Shaping an antibody against a gamma-glutamylcyclotransferase family protein

The surface this antibody is to cover is a patch of helices and neighboring loops on a gamma-glutamylcyclotransferase family protein from an Alphaproteobacteria bacterium. Like many protein surfaces, it mixes charged, polar and oily side chains with stretches of exposed backbone.

The target sequence is: MHNIFVYGTLKRGYPNFDTGMGGTAFVGAYRTVELYPLVIGGPWLSPNLIDEPGVGHQVTGEIFTATDEAVEFLDHFEMTHIAIGYRRVERSFEALDGDTVTTAWVYVRDRENIDGAIEELTDTYPLDQRYIIPSKRPKT

The binder is an antibody Fv, made of a VH and a VL chain, and it starts as: VH: EVQLVESGGGLVQPGKSLKLSCEASGFTFSDSSMHWVRQAPGRGLESVAYIRYDGSTIKYADAVKGRFTVSRDNAKNLLFLQMNILKSEDTAMYYCARDEFGLDYWGQGTMVTVSS VL: DIQMTQSPSSLPASLGDRVTINCQASQDTGNGLNWYQQKPGKAPKLLIYYIEYLADGVPSRFSGSGSGRDSSFTISSLESEDIGSYYCQQNIHFRSTFGPGTKLEIK

Co-folded model of the target and the binder:
Amino acid sequence: MHNIFVYGTLKRGYPNFDTGMGGTAFVGAYRTVELYPLVIGGPWLSPNLIDEPGVGHQVTGEIFTATDEAVEFLDHFEMTHIAIGYRRVERSFEALDGDTVTTAWVYVRDRENIDGAIEELTDTYPLDQRYIIPSKRPKT
Amino acid sequence: EVQLVESGGGLVQPGKSLKLSCEASGFTFSDSSMHWVRQAPGRGLESVAYIRYDGSTIKYADAVKGRFTVSRDNAKNLLFLQMNILKSEDTAMYYCARDEFGLDYWGQGTMVTVSS
Amino acid sequence: DIQMTQSPSSLPASLGDRVTINCQASQDTGNGLNWYQQKPGKAPKLLIYYIEYLADGVPSRFSGSGSGRDSSFTISSLESEDIGSYYCQQNIHFRSTFGPGTKLEIK
């Protein structure tokens, strides 16, 4: 079993939750221990946790437990098999009530891989109607 | 536009070797993970091999492990399948395919016939 | 490897029929299940990815539903151009496997 931290469209009530988090179990609300930049960017207006620890904000999100199979699906769903896609890394998170710290996998981006303009967020990705789900994206 | 073109098929005897190539164009090949998929005449599709965009992860079907080797040359936009110790059951059309959400672009295939 | 089965193996149908093809996996594939069409003499074409999403350019009469363990592919109203073979595929963690296929024939 693995811990997965999600901060974007995979959160409960967000557009990709049903597709992406099947076979997972909700644990609780958490935030990153380190500061990270959180941005909306790219042609689909996706949320991106930038792998620049020490810059930005403690980012809020949710931890789920996941089987090996669920992690393998998420790796494909997050496009880790595409060079400019997300990367899965292990980081530290603390419960929003502040008394539990755990490690979890999280999908991060490198800033140079985000094409076009970015919109900086603070600690939380809101439900953003501008986000373009994978099934509505034009092929290139 | 995305194009994948396989080559290198032909008639070979059992126990011999053959190397297939797939030339990619119309997309950044070095960004994409790739598959080889085969289809014996009159039969269904069978996955053969997978290779990650950077070559760091390679997977094979059980039927070809130890005999086939997938590789890529990202500078030349080429995907390869080295097939050693060929058997009659390796007779098939061999396709290369790009992996995005699924195998969204396929080549036309190259036919390999293994016959004594 | 994950074993994929399909039913039926052959499906004769009439124009305008609603057609359903089923796919079962030996273990849960999550949402990593896709559907392909292969017309005679042609390479396969991706129709449905992640259980239910239509690939670009695929007509809306095609749909997918279910789960990664038990999924279905449906053509709402069969057209003559839909003849061919249909394959389900699991594609989680790059250990791709295909179902045995369903041959769809217009009678």

Binder residues carry a VH or VL label, and numbering runs sequentially along each chain, without an antibody numbering scheme. Every structure and binding outcome here is a computer prediction, and none has been measured in the lab. Each round makes one or two replacements in the baseline, the best design up to that point.

Round 1 makes VL I92D in the starting design, and the variant is predicted to bind worse. This trades a branched, oily side chain in CDR-L3 for a short, negatively charged one. Neither version settles into a reliable position on the target, so there are no trustworthy contacts to explain the loss. The isoleucine stays.

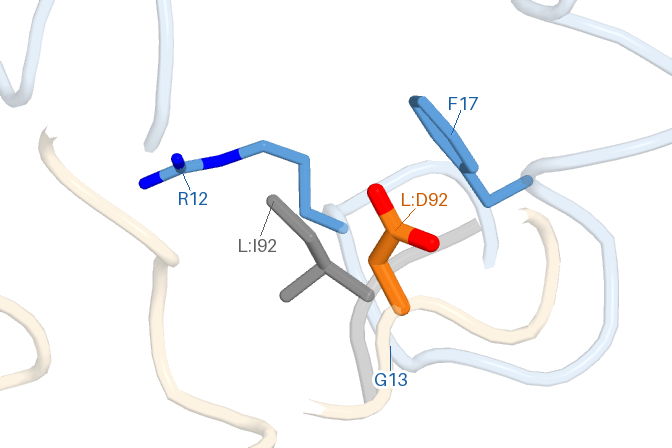
VL I92D near target R12, G13 and F17, with the old binder laid onto the new pose, the old side chain in gray, the new one in orange and target residues in blue. Only one of the repeated predictions is pictured each time, with dashes for its possible hydrogen bonds; the text goes by what most predictions agree on, which may be fewer bonds.

Round 2 pairs VH R52Y with VL Y50R, and predicted binding gets worse. CDR-H2 gives up a positive charge for an aromatic ring, while CDR-L2 does the reverse. The antibody's placement is uncertain before and after, and the two effects cannot be separated. Both replacements are dropped.

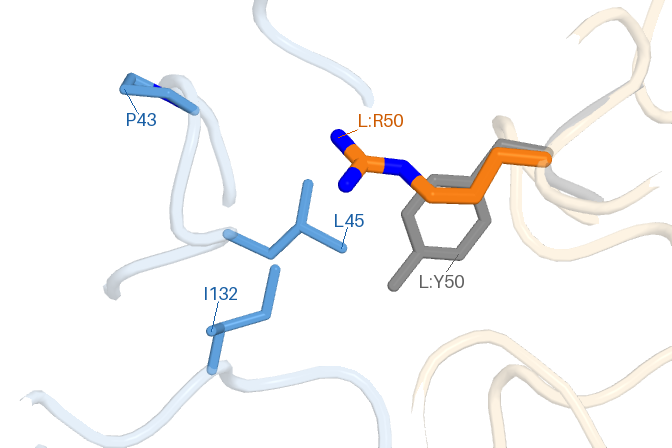
VL Y50R near target P43, L45 and I132, with the old binder laid onto the new pose.

With VH G102F in round 3, the design is predicted to bind worse. Glycine allows backbone shapes that other residues resist, so a bulky phenylalanine might distort CDR-H3. With no dependable model of either complex, that is only a guess. The baseline keeps its glycine.

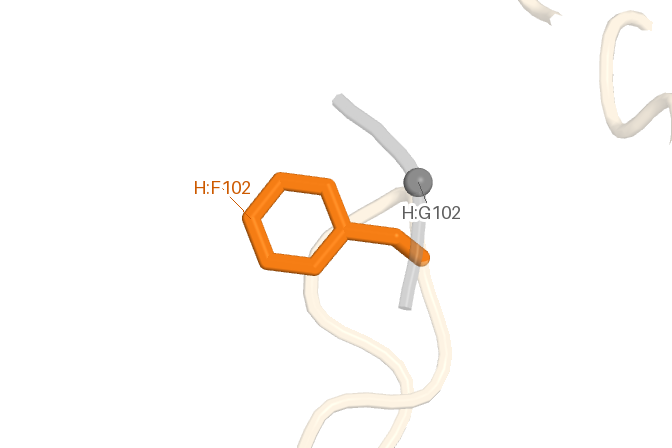
VH G102F, with no target residue close enough to be drawn.

Round 4 tries VH D99T, which is also predicted to bind worse. Threonine removes a negative charge from CDR-H3 and adds a branch next to the backbone. The binding position is still unresolved, leaving the cause unknown, and the starting design remains the baseline.

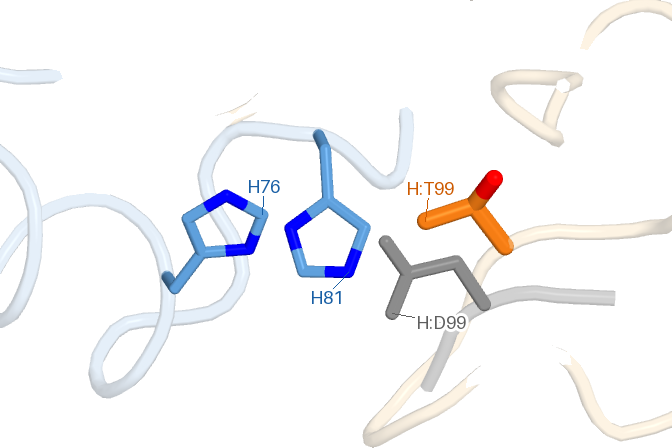
VH D99T with target H76 and H81.

Round 5 combines VH Y53F and VH F101Y, and the pair is predicted to bind better. The antibody now has a well-defined place on the target. In CDR-H2, VH F53 rests against target H81, I82 and A83, a loop segment whose ring and nonpolar side chains suit a phenylalanine. In CDR-H3, VH Y101 lies against target M79 and hydrogen bonds to target R137.

In effect, one ring loses a hydroxyl beside a fairly oily patch, and another gains one near a polar partner. Either or both could be responsible, and both enter the baseline.

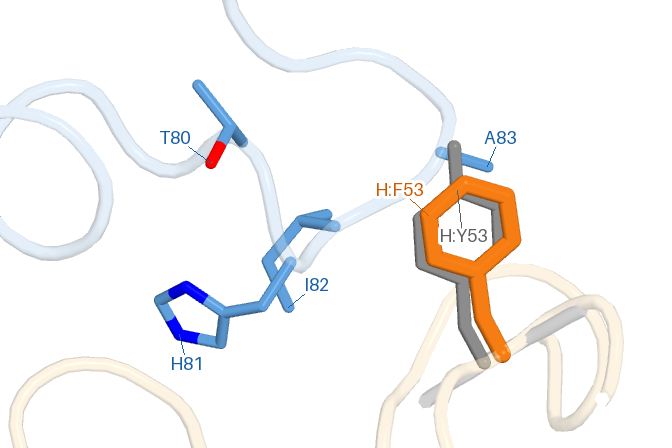
VH Y53F with target T80, H81, I82 and A83.

Round 6 makes VH S33P, and the result is predicted to bind far worse. In the baseline, this CDR-H1 serine sits against target H81 and hydrogen bonds to its backbone. With proline, the complex loses its defined arrangement altogether. Proline has neither a hydroxyl nor a backbone NH, and its ring may crowd what looks like a close approach between the chains. The serine is kept.

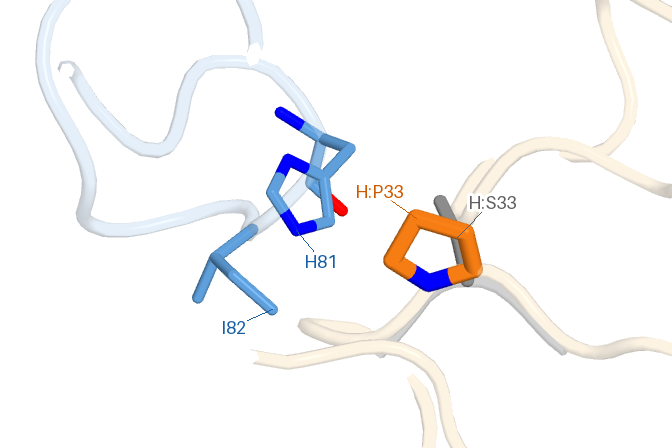
VH S33P near target H81 and I82, with the variant laid onto the earlier design's pose.

Round 7 brings VH S32Y together with VL G30L, and this design is predicted to bind far better. In CDR-H1, VH S32 only grazes target H81 and I82, whereas the tyrosine settles against I82. In CDR-L1, VL G30 has no consistent partner, whereas the leucine reaches target E69 and A70 on a helix.

Both replacements put a larger side chain where a small one leaves the target mostly untouched, so added buried surface is a plausible reason for the gain. Their separate shares are unknown, and both are carried forward.

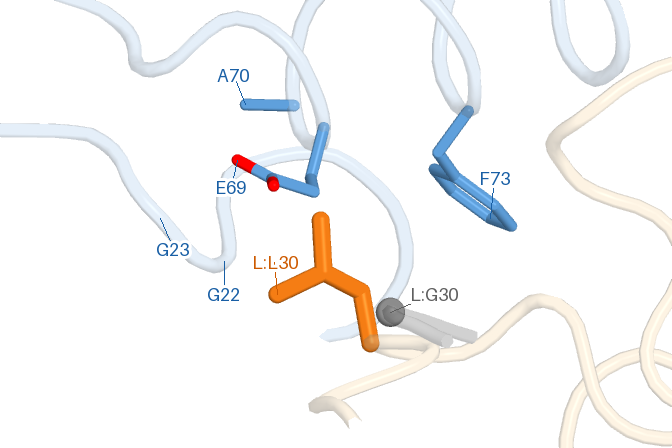
VL G30L with target G22, G23, E69, A70 and F73.

In round 8, VH E100N and VH Y101F give a design predicted to bind worse. VH position 100 hydrogen bonds to target H76 and H81 through its backbone, and asparagine preserves those bonds. At VH position 101, phenylalanine still meets target M79 but loses the tyrosine's contact with target P134 and its hydrogen bond to target R137. That points toward the missing hydroxyl, although the lost charge next door may contribute. Neither replacement is kept.

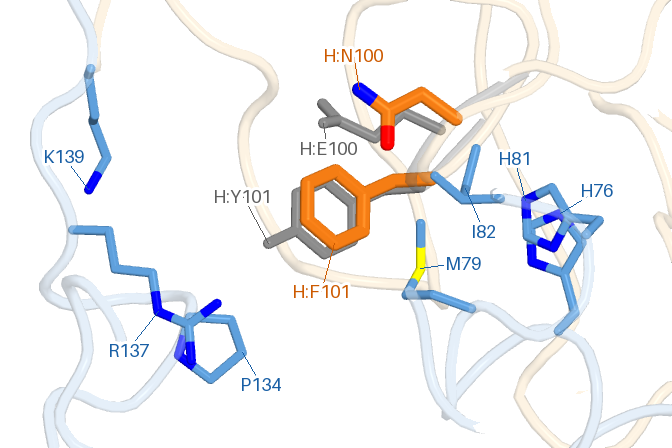
VH E100N and VH Y101F with target H76, M79, H81, I82, P134, R137 and K139.

Round 9 tests VH S33I, and predicted binding is far worse. The baseline serine holds the backbone of target H81, including a direct hydrogen bond between the two main chains. The isoleucine variant cannot be placed with confidence. Unlike proline, isoleucine still has a backbone NH, so a likelier common explanation is that this spot needs a small side chain, a hydroxyl, or both. Serine stays.

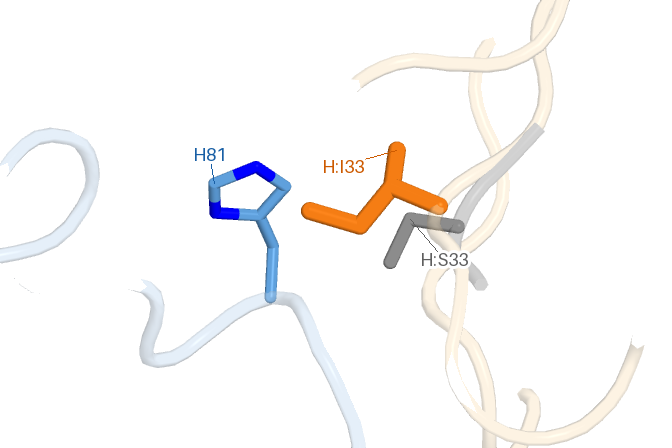
VH S33I near target H81, with the variant laid onto the earlier design's pose.

Round 10 joins VH Y105W to VL Y50R, and the variant is predicted to bind far worse. VH Y105, in CDR-H3, only brushes target K139 and T140, and tryptophan finds no lasting contact. VL Y50 has much more to lose: it lies against target T19, F73 and F77 and hydrogen bonds to target H76. Of these, arginine keeps only F77, adding a hydrogen bond to its backbone.

Elsewhere, VL L30 gains target G22 and F73, and VL N31 bonds to the backbone of target D18, without making up the loss. Putting a flexible, charged side chain on an aromatic patch is the likelier cause, though it is not isolated here. The baseline stands.

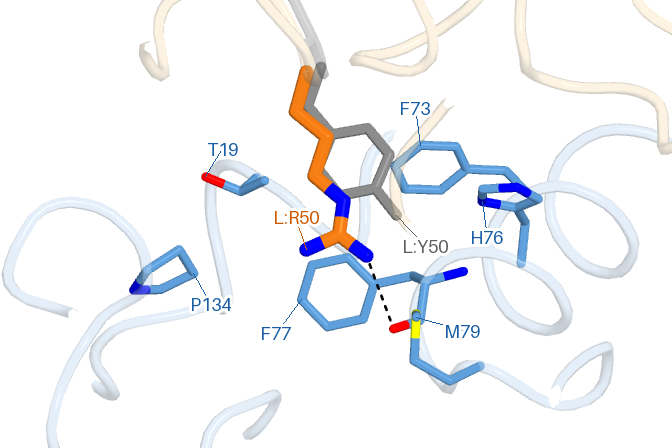
VL Y50R with target T19, F73, H76, F77, M79 and P134.

Round 11 makes VL Y53W, and predicted binding is about the same. This CDR-L2 tyrosine hydrogen bonds to target T19 and touches target T19, P134 and S135, while tryptophan retains only S135. The contacts do not explain why that loss costs so little. With no clear gain, the tyrosine remains.

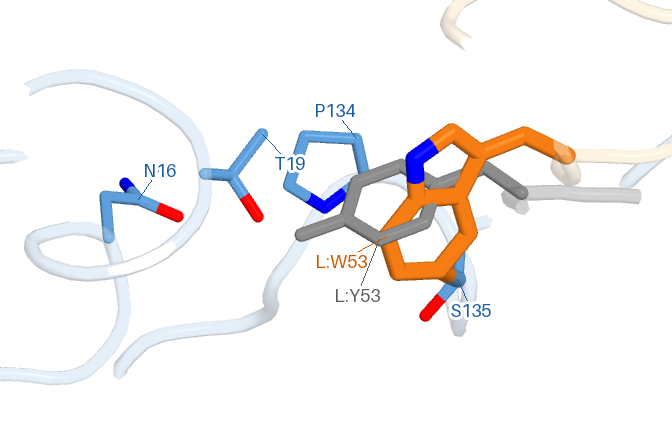
VL Y53W with target N16, T19, P134 and S135.

VH E100L, in round 12, leaves predicted binding essentially unchanged. The backbone hydrogen bonds to target H76 and H81 survive, and leucine adds a contact with target I82. VL L30 also picks up target G22, and VL N31 bonds to the backbone of target D18. A residue that works through its backbone can plausibly do without its charge, and extra contacts need not bring an advantage. The baseline keeps glutamate.

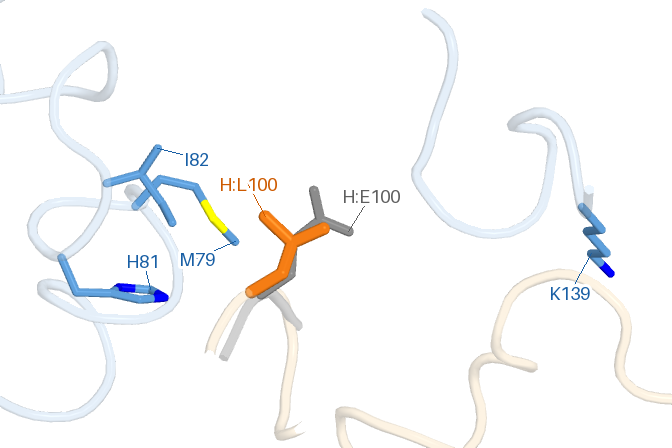
VH E100L with target M79, H81, I82 and K139.

Round 13 combines VH E100S with VL H93T, and the design is predicted to bind far worse. Serine maintains the backbone bonds to target H76 and H81. In CDR-L3, VL H93 hydrogen bonds to target E72, which threonine scarcely reaches. Farther away, VL Y50 loses its hydrogen bond to target H76, while VL L30 and VL N31 make the same gains as in round 12.

The two shorter side chains may subtly shift how the antibody sits, but the contacts do not single out a cause for so large a drop. Both replacements are discarded.

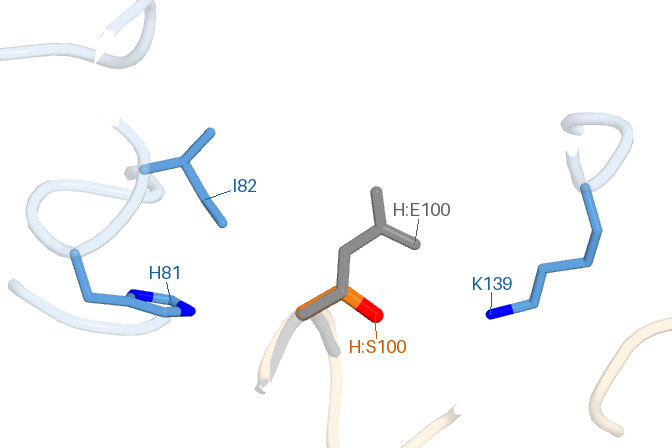
VH E100S with target H81, I82 and K139.

Round 14 tries VH Y105L with VL L30M, a pair predicted to bind about as well as the baseline. Leucine at VH position 105 gives up the faint contact with target K139 and T140. Methionine at VL position 30 keeps target E69 and A70 and extends to target F73. This suggests that the first position matters little and the second accepts another flexible, nonpolar side chain. Neither change is adopted.

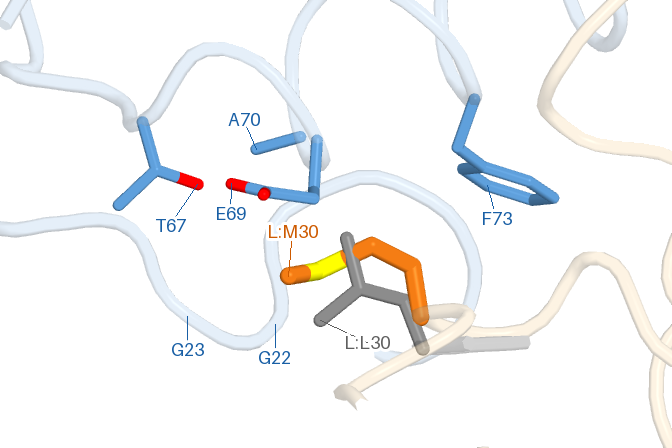
VL L30M with target G22, G23, T67, E69, A70 and F73.

In round 15, VH Y105N and VL H93Y make no real difference to predicted binding. The asparagine has no regular contact with the target. The tyrosine leans on target E72 in place of the histidine's hydrogen bond, and VL L30 gains target G22. The bond to E72 therefore looks dispensable, at least when a ring still fills the space, and its loss alone is unlikely to explain round 13. The baseline is unchanged.

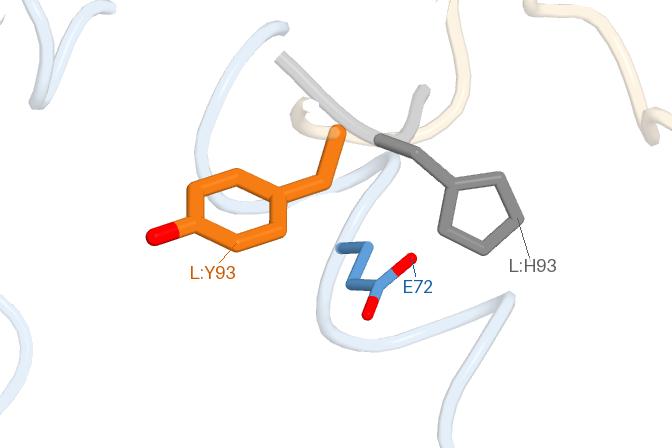
VL H93Y with target E72.

Round 16 makes VL N91I, and the design is predicted to bind better. In CDR-L3, asparagine hydrogen bonds to target H76, while isoleucine presses against the same residue with a nonpolar side chain. VL L30 gains target G22, but the hydrogen bonds from VH D99 to target H76 and from VL H93 to target E72 disappear.

Polar groups must give up water to bond at an interface, so their net benefit can be small, and a snug nonpolar fit may be worth more here. This replacement comes alone, so it earns the credit, and it joins the baseline.

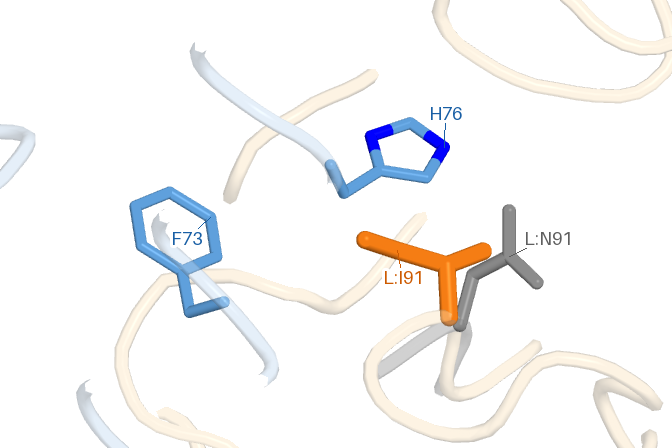
VL N91I with target F73 and H76.

The round 16 design is the best overall. It carries VH S32Y, VH Y53F, VH F101Y, VL G30L and VL N91I, has a confidently modelled interface, and is predicted to bind far better than the start.

Its sequence is: VH: EVQLVESGGGLVQPGKSLKLSCEASGFTFSDYSMHWVRQAPGRGLESVAYIRFDGSTIKYADAVKGRFTVSRDNAKNLLFLQMNILKSEDTAMYYCARDEYGLDYWGQGTMVTVSS VL: DIQMTQSPSSLPASLGDRVTINCQASQDTLNGLNWYQQKPGKAPKLLIYYIEYLADGVPSRFSGSGSGRDSSFTISSLESEDIGSYYCQQIIHFRSTFGPGTKLEIK

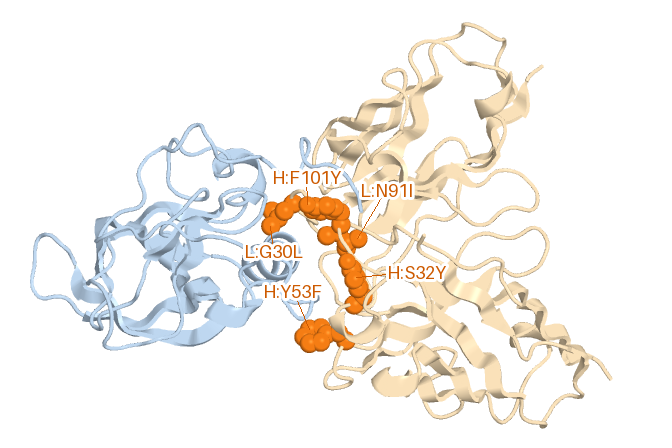
The whole final complex, with the target in pale blue, the binder in pale orange and the side chains that differ from the start as orange spheres.

On the target loop from T80 to A83, the predictions favor close backbone pairing flanked by aromatic rings. VH S33 bonds to the backbone of target H81, VH D31 to that of target A83, and VH R52 to that of target T80, while VH Y32 and VH F53 cover target I82. Nearby, VH E100 contributes through its backbone. Tyrosine is favored at VH position 101, against target M79 and P134, although it is only tested in pairs and its hydrogen bond to target R137 is not evident in the final model.

On the helical surface from target E69 to F77, the predictions favor aromatic and nonpolar side chains: VL Y50 against target F73, H76 and F77, VL I91 against target H76, VL I92 against target E69 and F73, and leucine or methionine at VL position 30. VH position 105 appears more forgiving, and VL position 53 accepts either tyrosine or tryptophan.

The predictions argue against proline or isoleucine at VH position 33, and against VL Y50R and the VH E100S and VL H93T pair in the combinations tried. VL I92D, VH D99T and VH G102F are disfavored too, though only tested in the poorly placed starting design. What this target appears to want is a small polar residue where the backbones meet, with rings and oily side chains filling the space around it.